W124, a tryptophan with a broad, flat ring, sits on a helix of the energy transducer TonB from Hymenobacter. Around it lie the helical L120 and L125, a strand carrying R101, V102 and T103, and a loop with M126 and P127. Another helix supplies Y70, K73 and N74.

The target sequence, which may be a single domain, is: MKNFTQFLLLMTGLLLGASRLQAQDVVAGGTHAGGGAGLAPAAAVSPDSIYVNTDSRPAFAGGDAALTAYLRKNIHYPEAALRQQVSGRVYVSFVLDRTGRVTDAHVVRGPGYGLNDEALRLVWLMPNWQPALQQGQPVRTACTIPINFDTQR

The starting binder is a nanobody of 122 residues: QVQLQESGGGLVQAGGSLRLSCAASGTISNIVYMGWYRQAPGKERELVAGILSGGNTLYADSVKGRFTISRDNAKNTVYLQMNSLKPEDTAVYYCAVASRPSYDPLAIKQYWGQGTQVTVSS

A model of the two together, with the target as the first chain:
């Protein structure tokens, strides 16, 4: 169980040049500088692009309350973190595909002690989100969320 | 109640092969993950390979190119083909299955096998 970080990190490392949330991949999302030229021109929605900002943001099904409930219900606090009394926040970046399924997850920052591994497990096992919409079309979206751990468990 | 039936462990010479299998039975619906973890003495349990319900497969760097995970959806069975085994692959290998019960889409129920010993002699 503690090896989810190794699992996901190996996935990320093995995909050299992969479209994980690198800045250049994210910028390809449907934002265009100077898009005011001519008649209200909107960039065509591209199904292969990963968007950062969208007309309708993605949402965990049932909203923030449901996301909180999901995390509380499913957290397995690592023994190493409990022994050392480590609390903290793990930031996980991931992509939601057009059906709202989590893909391409990795830890951006976290305190370690197994907490990074557990946060990745929680993100990978999420139910489908409501996907982002751009001009009414579901699109792939880059997301980063904090996962809070408190040793009071 | 979910039961995991592991098989395929044992003693093998370096360079050899083993195939682990793990069949999930009982009242299982909505399996979202099947995979293999291992734990060598004195070390933390680590992921070896995993397969998600969407078909994505992931491997530890130490096994990539040597191990192949696969799944038979009709049998709810996951397989780990282990080729070119090395002494550092010696560990107890655990099958892991996660499901999402239909009555609570927020819940993840995770099940572990009892583990099967793989010993690779030099």
């Amino acid at each position: 169980m503690k090896n989810f970080t190794q699992f996901l990190l190996l996935m990320t490392g093995l995909l050299l040049g992969a479209s994980r949330l690198q800045a250049q991949d994210v910028v390809a999302g449907g934002t265009h500088a100077g898009g005011g030229a001519g008649l209200a021109p909107a960039a065509a929605v591209s199904p292969d692009s990963i968007y950062v900002n969208t007309d309708s943001r993605p949402a965990f099904a049932g909203g923030d309350a449901a996301l909180t409930a999901y995390l509380r219900k499913n957290i397995h606090y690592p023994e190493a973190a409990l022994r050392q009394q480590v609390s903290g926040r793990v930031y996980v970046s991931f992509v939601l595909d057009r059906t709202g399924r989590v893909t391409d997850a990795h830890v951006v920052r976290g305190p370690g002690y197994g907490l990074n591994d557990e946060a990745l497990r929680l993100v990978w096992l999420m139910p489908n989100w409501q996907p982002a919409l751009q001009q009414g079309q579901p699109v792939r979206t880059a997301c980063t969320i904090p996962i809070n751990f408190d040793t009071q468990r | 109640q979910v039961q995991l039936q592991e098989s395929g462990g044992g003693l093998v010479q370096a360079g050899g092969s083993l195939r682990l299998s793990c069949a999930a039975s009982g009242t299982i619906s909505n399996i979202v993950y099947m995979g293999w973890y291992r734990q060598a003495p004195g070390k933390e349990r680590e992921l070896v390979a995993g397969i998600l319900s969407g078909g994505n497969t992931l491997y530890a760097d130490s096994v990539k190119g040597r191990f192949t995970i696969s799944r038979d959806n009709a049998k709810n069975t996951v397989y780990l083909q282990m080729n070119s085994l090395k002494p550092e692959d010696t560990a107890v290998y655990y099958c892991a299955v996660a499901s999402r019960p239909s009555y609570d889409p927020l819940a993840i129920k995770q099940y572990w096998g009892q583990g099967t010993q793989v010993t690779v002699s030099s």

Numbering runs sequentially along each chain, without an antibody scheme. All structures and binding outcomes here come from computation, and none is measured.

Initially, the binder's CDR3 loop meets the target's K73, N74 and L125, while its L47, L58, D61 and K64 rest on a hydrophobic stretch near the target's N-terminus. Each round changes one binder residue in the best design so far, called the incumbent.

Round 1. Is binding impaired by L52->R in CDR2?

Prediction: Not at all; it's enhanced. Leucine packs only against the target's W124. Arginine keeps that contact, lies against the target's R101 despite their shared positive charge, and hydrogen-bonds to the backbone of V102 and W124. The pose shifts, bringing the binder's Y33 onto W124. A long side chain that can donate hydrogen bonds to backbone carbonyls seems to suit this spot. The variant becomes the incumbent.

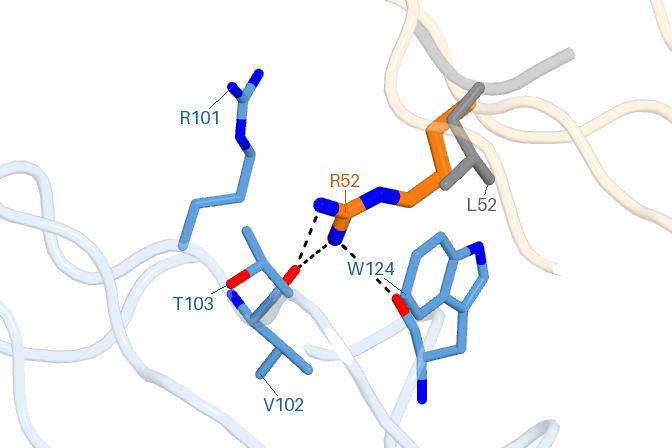
L52->R with the old side chain in gray, the new one in orange, and the target's R101, V102, T103 and W124 in blue. Only one of the repeated predictions is pictured each time, with dashes for its possible hydrogen bonds; the text goes by what most predictions agree on, which may be fewer bonds.

Round 2. How does A107->G in CDR3 rate: helps, hurts, or neutral?

Prediction: Neutral. Alanine only grazes the target's N74, and glycine only grazes K73 and N74. A few contacts lapse elsewhere, but the missing methyl group apparently contributes little. The incumbent stays.

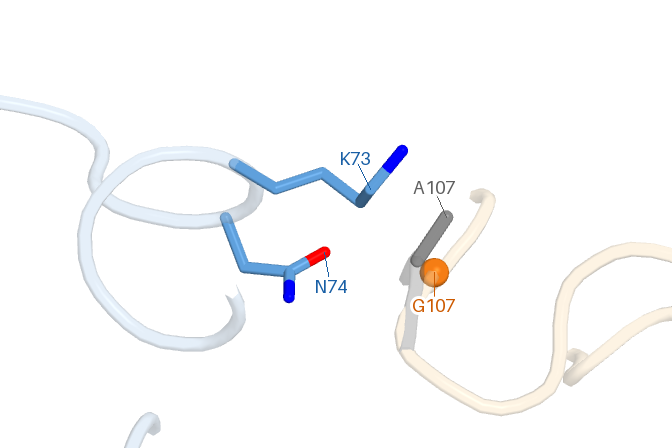
A107->G beside the target's K73 and N74.

Round 3. Does the L58->F variant, changed in CDR2, bind the target less or more avidly than the incumbent?

Prediction: Less avidly. In the shifted pose, leucine packs against both L120 and W124 of the target. Phenylalanine keeps only W124, and the binder's N56 loses a hydrogen bond to the target's R101. A rigid ring probably fits between the two helical side chains less well than leucine's forked tip. Leucine is retained.

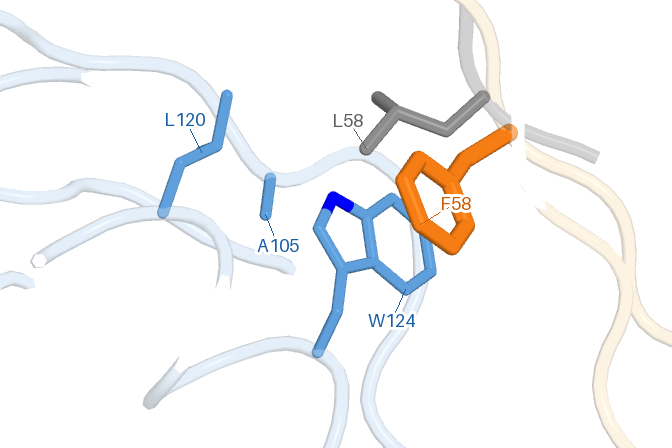
L58->F with the target's A105, L120 and W124.

Round 4. Is binding impaired by L106->N in CDR3?

Prediction: Yes, impaired. Leucine nestles among the target's F60, A66, Y70 and K73, while its backbone hydrogen-bonds to N74. Asparagine preserves the backbone bond but gives up all that packing. The two side chains are similar in size, so the likely problem is a polar amide in a largely hydrophobic pocket. The change is dropped.

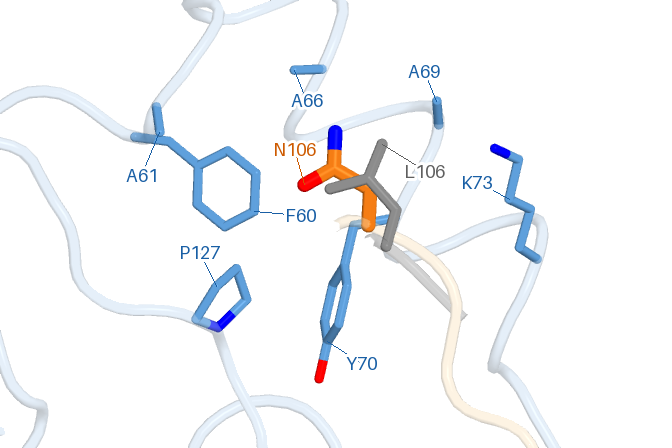
L106->N among target residues including F60, A66, Y70 and K73.

Round 5. Does T57->F in CDR2 help, hurt, or make no difference?

Prediction: It makes about no difference. Threonine and phenylalanine both merely brush the target's W124, so the added ring finds little to pack against. Elsewhere, the binder's S53 gains a backbone hydrogen bond to the target's R101, and its Q110 loses a hydrogen bond to R121. The incumbent is unchanged.

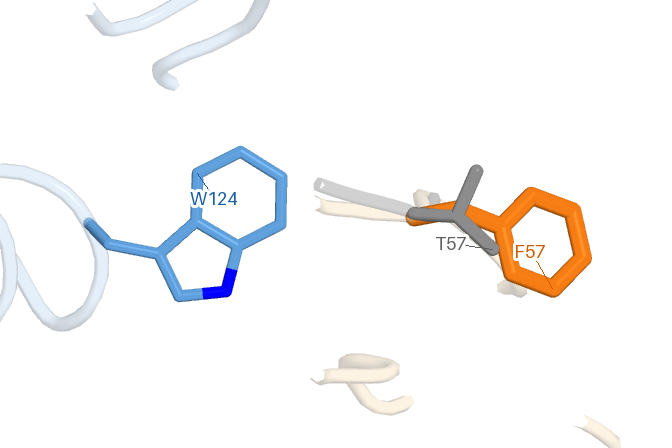
T57->F next to the target's W124.

Round 6. Is the target bound less or more avidly after G54->Y in CDR2?

Prediction: Far more avidly. Glycine, lacking a side chain, hardly reaches the target's R101. Tyrosine packs against it and hydrogen-bonds to the backbone of V102. Aromatic rings pair well with arginine, and the hydroxyl offers a polar link to the strand, which together plausibly explain the gain. Farther off, the binder's framework residue E44 picks up a hydrogen bond to the backbone of the target's E79. The new incumbent carries R52 and Y54.

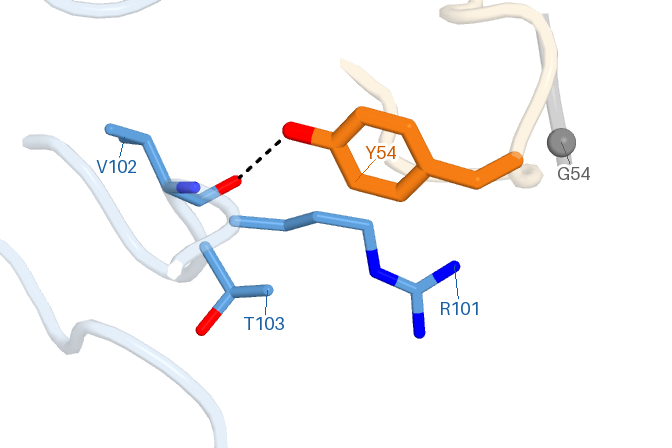
G54->Y with the target's R101, V102 and T103.

Round 7. With Y54 now in the binder, is binding impaired by L58->F?

Prediction: Yes, severely. Phenylalanine again holds the target's W124 and loses L120, and this time the pose shifts. The binder's Y33 comes off W124, and its R52 trades a hydrogen bond to the backbone of the target's M126 for one to V102. The ring seems to unsettle neighbouring contacts as well as its own. Leucine stays.

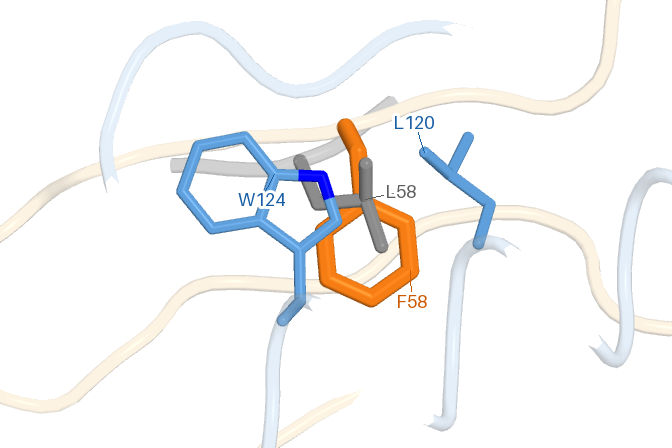
L58->F beside the target's L120 and W124.

Round 8. Rate V32->S in CDR1: helps, hurts, or neutral?

Prediction: Hurts, and badly. Valine makes only glancing contact with the target's L125, and serine has no lasting contact at all. So small a difference does not explain the result. Valine may support the shape of the binder's loops or position the adjacent Y33, but that is conjecture. The incumbent stands.

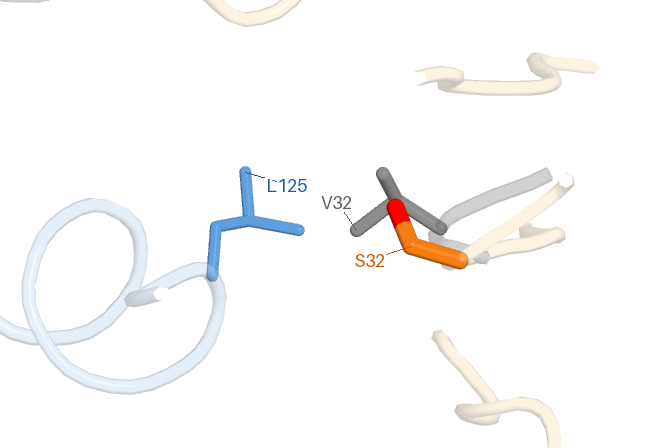
V32->S near the target's L125.

Round 9. Does Y33->V in CDR1 make the binder hold the target less or more avidly?

Prediction: Far less avidly. Tyrosine spans the target's W124 and L125, whereas the shorter valine reaches only L125. The binder's R52 and Y54 also lose their hydrogen bonds to the backbone of M126 and V102, respectively. Although R52 finds V102 instead and the binder's N56 moves onto W124, these replacements apparently fall short. Tyrosine is kept.

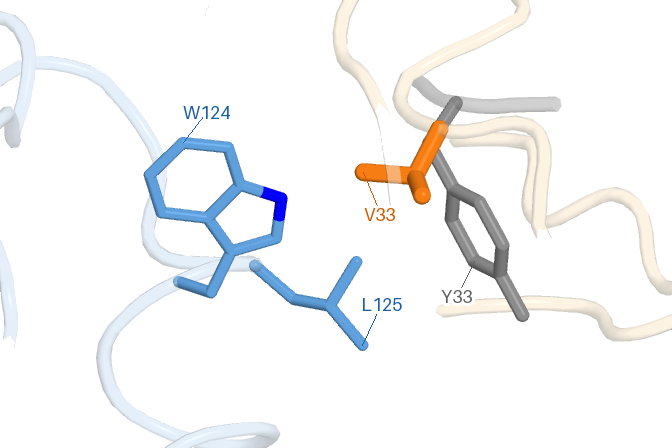
Y33->V with the target's W124 and L125.

Round 10. Is binding impaired by R100->Y in CDR3?

Prediction: Yes, greatly. Arginine hydrogen-bonds to the backbone of the target's L125 and packs against P127. With tyrosine, the complex cannot be placed with confidence, so there are no new contacts to interpret. A stiff ring may be unable to follow arginine's path to that backbone. The change is discarded.

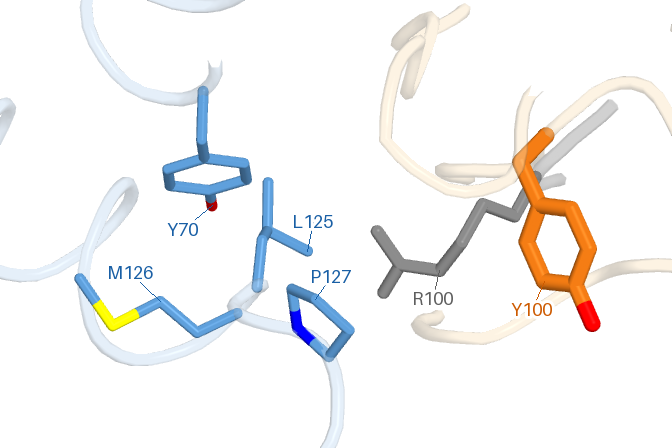
R100->Y with the target's Y70, L125, M126 and P127.

Round 11. Is L58->I helpful, harmful, or neutral?

Prediction: Very harmful. Leucine's packing against the target's L120 and W124 dwindles to a light touch on each, and a new salt bridge from the binder's E44 to the target's R83 does not compensate. Isoleucine has the same atoms but branches closer to the backbone. Taken with phenylalanine, this suggests that the position depends on shape beyond simple hydrophobicity. The incumbent keeps leucine.

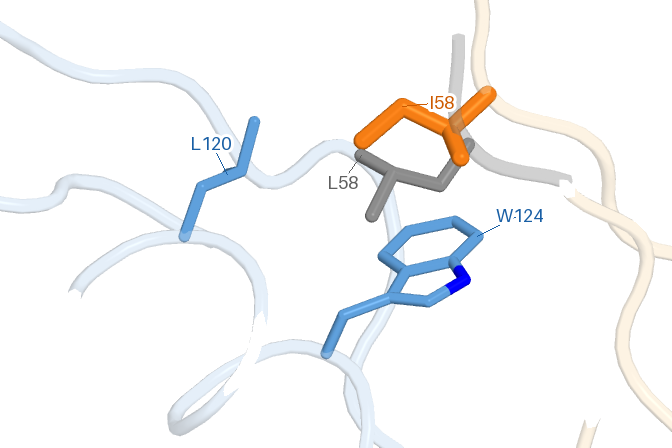
L58->I beside the target's L120 and W124.

Round 12. Does the Y33->F variant bind less or more avidly than the incumbent?

Prediction: Far less avidly. Only a hydroxyl is removed, yet phenylalanine, like valine, keeps the target's L125 and loses W124. The binder's Y54 again loses its hydrogen bond to the target's V102. Tyrosine shows no hydrogen bond of its own to the target, so its hydroxyl may provide reach or help orient the ring. The change is not adopted.

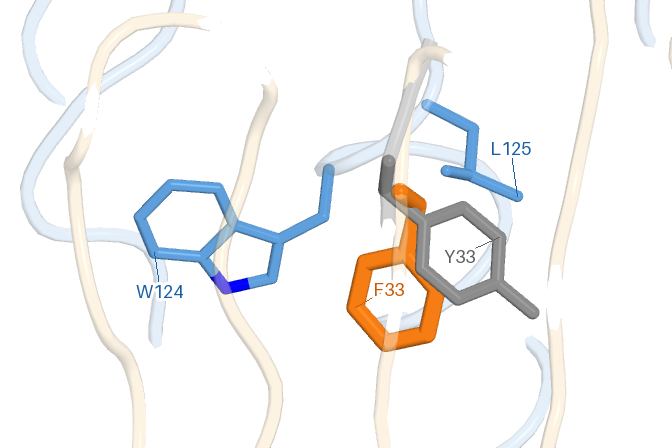
Y33->F with the target's W124 and L125.

Round 13. Is binding impaired by R100->N?

Prediction: Yes, heavily. In place of arginine's hold on the target's L125 backbone and P127, asparagine yields no dependable binding geometry. Its amide can donate hydrogen bonds, but it is uncharged and probably too short to bridge the gap. Arginine remains.

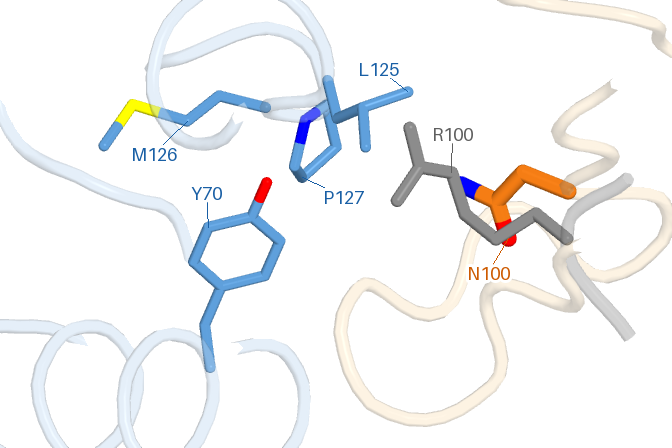
R100->N near the target's Y70, L125, M126 and P127.

Round 14. How does R100->M rate: helps, hurts, or neutral?

Prediction: Hurts a great deal. Methionine, long and flexible, still packs against the target's P127, but it cannot donate the hydrogen bond to L125's backbone. The binder's D104 also stops packing against the target's K73. The three replacements together imply that this position needs both arginine's reach and its charged, hydrogen-bonding tip. The incumbent holds.

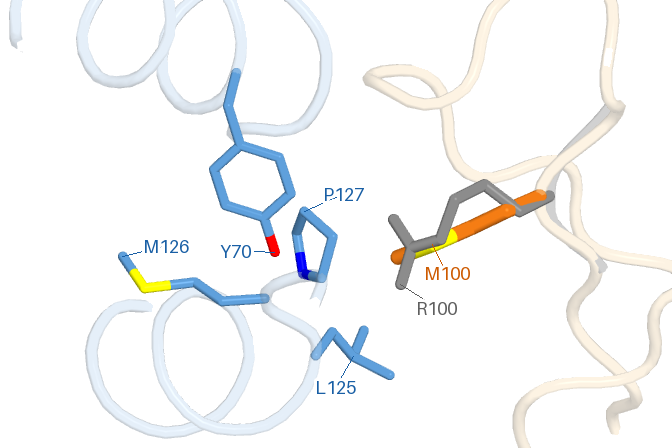
R100->M shown with the target's Y70, L125, M126 and P127.

Round 15. With I108->L in CDR3, is the target bound less or more avidly?

Prediction: More avidly. Both residues pack against the target's N74 and L125 and hydrogen-bond to N74 through their backbone, and leucine actually gives up contact with Y70. An unfavorable approach of the binder's E46 to the target's D117, both negative, disappears. That may help, but the contacts do not clearly account for the gain. L108 joins R52 and Y54 in the incumbent.

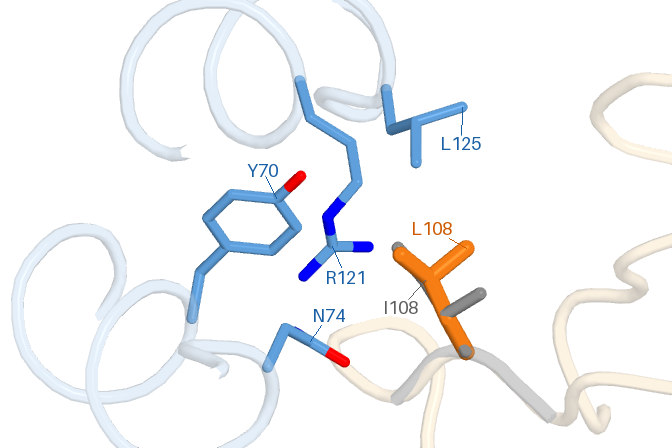
I108->L with the target's Y70, N74, R121 and L125.

Round 16. With L108 now in the binder, is binding impaired by L58->F?

Prediction: Yes, sharply. Phenylalanine once more keeps the target's W124 at the expense of L120. The binder's Y33 slips off W124, and its E44 loses hydrogen bonds to the backbone of the target's E79 and A80. The same loss of L120 in three backgrounds points to a local misfit. The incumbent is retained.

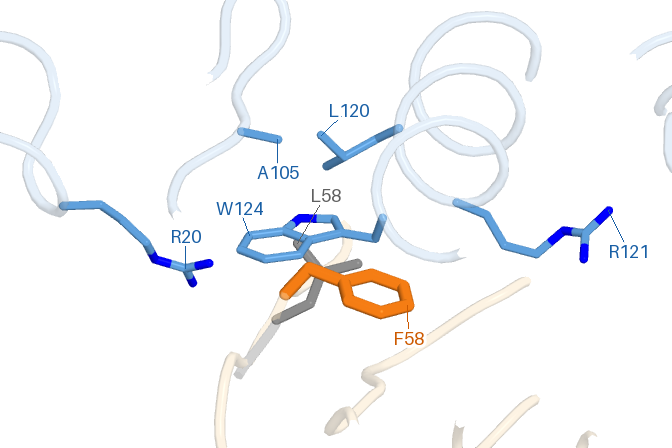
L58->F among target residues including L120, R121 and W124.

The best design overall carries L52->R/G54->Y/I108->L. It is predicted to bind far better than the starting nanobody, and its interface is modelled with confidence.

Its sequence is: QVQLQESGGGLVQAGGSLRLSCAASGTISNIVYMGWYRQAPGKERELVAGIRSYGNTLYADSVKGRFTISRDNAKNTVYLQMNSLKPEDTAVYYCAVASRPSYDPLALKQYWGQGTQVTVSS

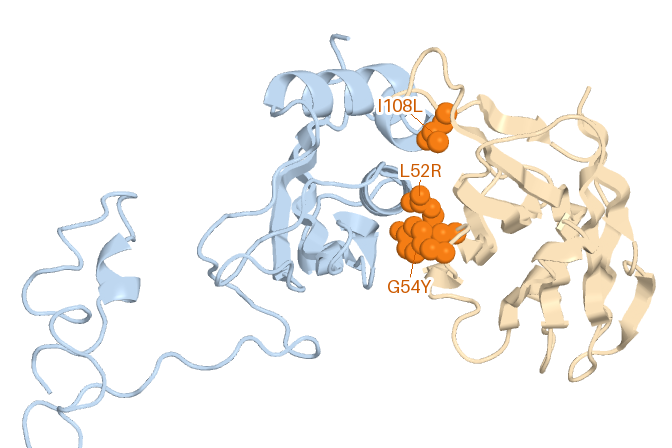
The whole final complex, with the target in pale blue, the binder in pale orange, and side chains that differ from the start as orange spheres.

The predictions favor a binder that surrounds the target's W124 and L125 and hydrogen-bonds to the nearby backbone. Binder Y33 covers both side chains, and L58 bridges W124 and L120. Arginines at 52 and 100 reach the backbone from W124 to M126, while Y54 lies against the target's R101 and bonds to V102. In CDR3, leucine at 106 fills the hydrophobic pocket formed by the target's F60, A66 and Y70, and leucine is preferred to isoleucine at 108, against N74 and L125. The binder's D104 forms a salt bridge with the target's K73, though no round tests it directly.

Binder positions 57 and 107 tolerate the changes tried without predicted benefit. The models argue against asparagine at 106, serine at 32, and tyrosine, asparagine or methionine at 100. They also disfavor phenylalanine or valine at 33 and phenylalanine or isoleucine at 58: beside the target's W124, even closely related side chains are predicted to be poor substitutes for those two residues.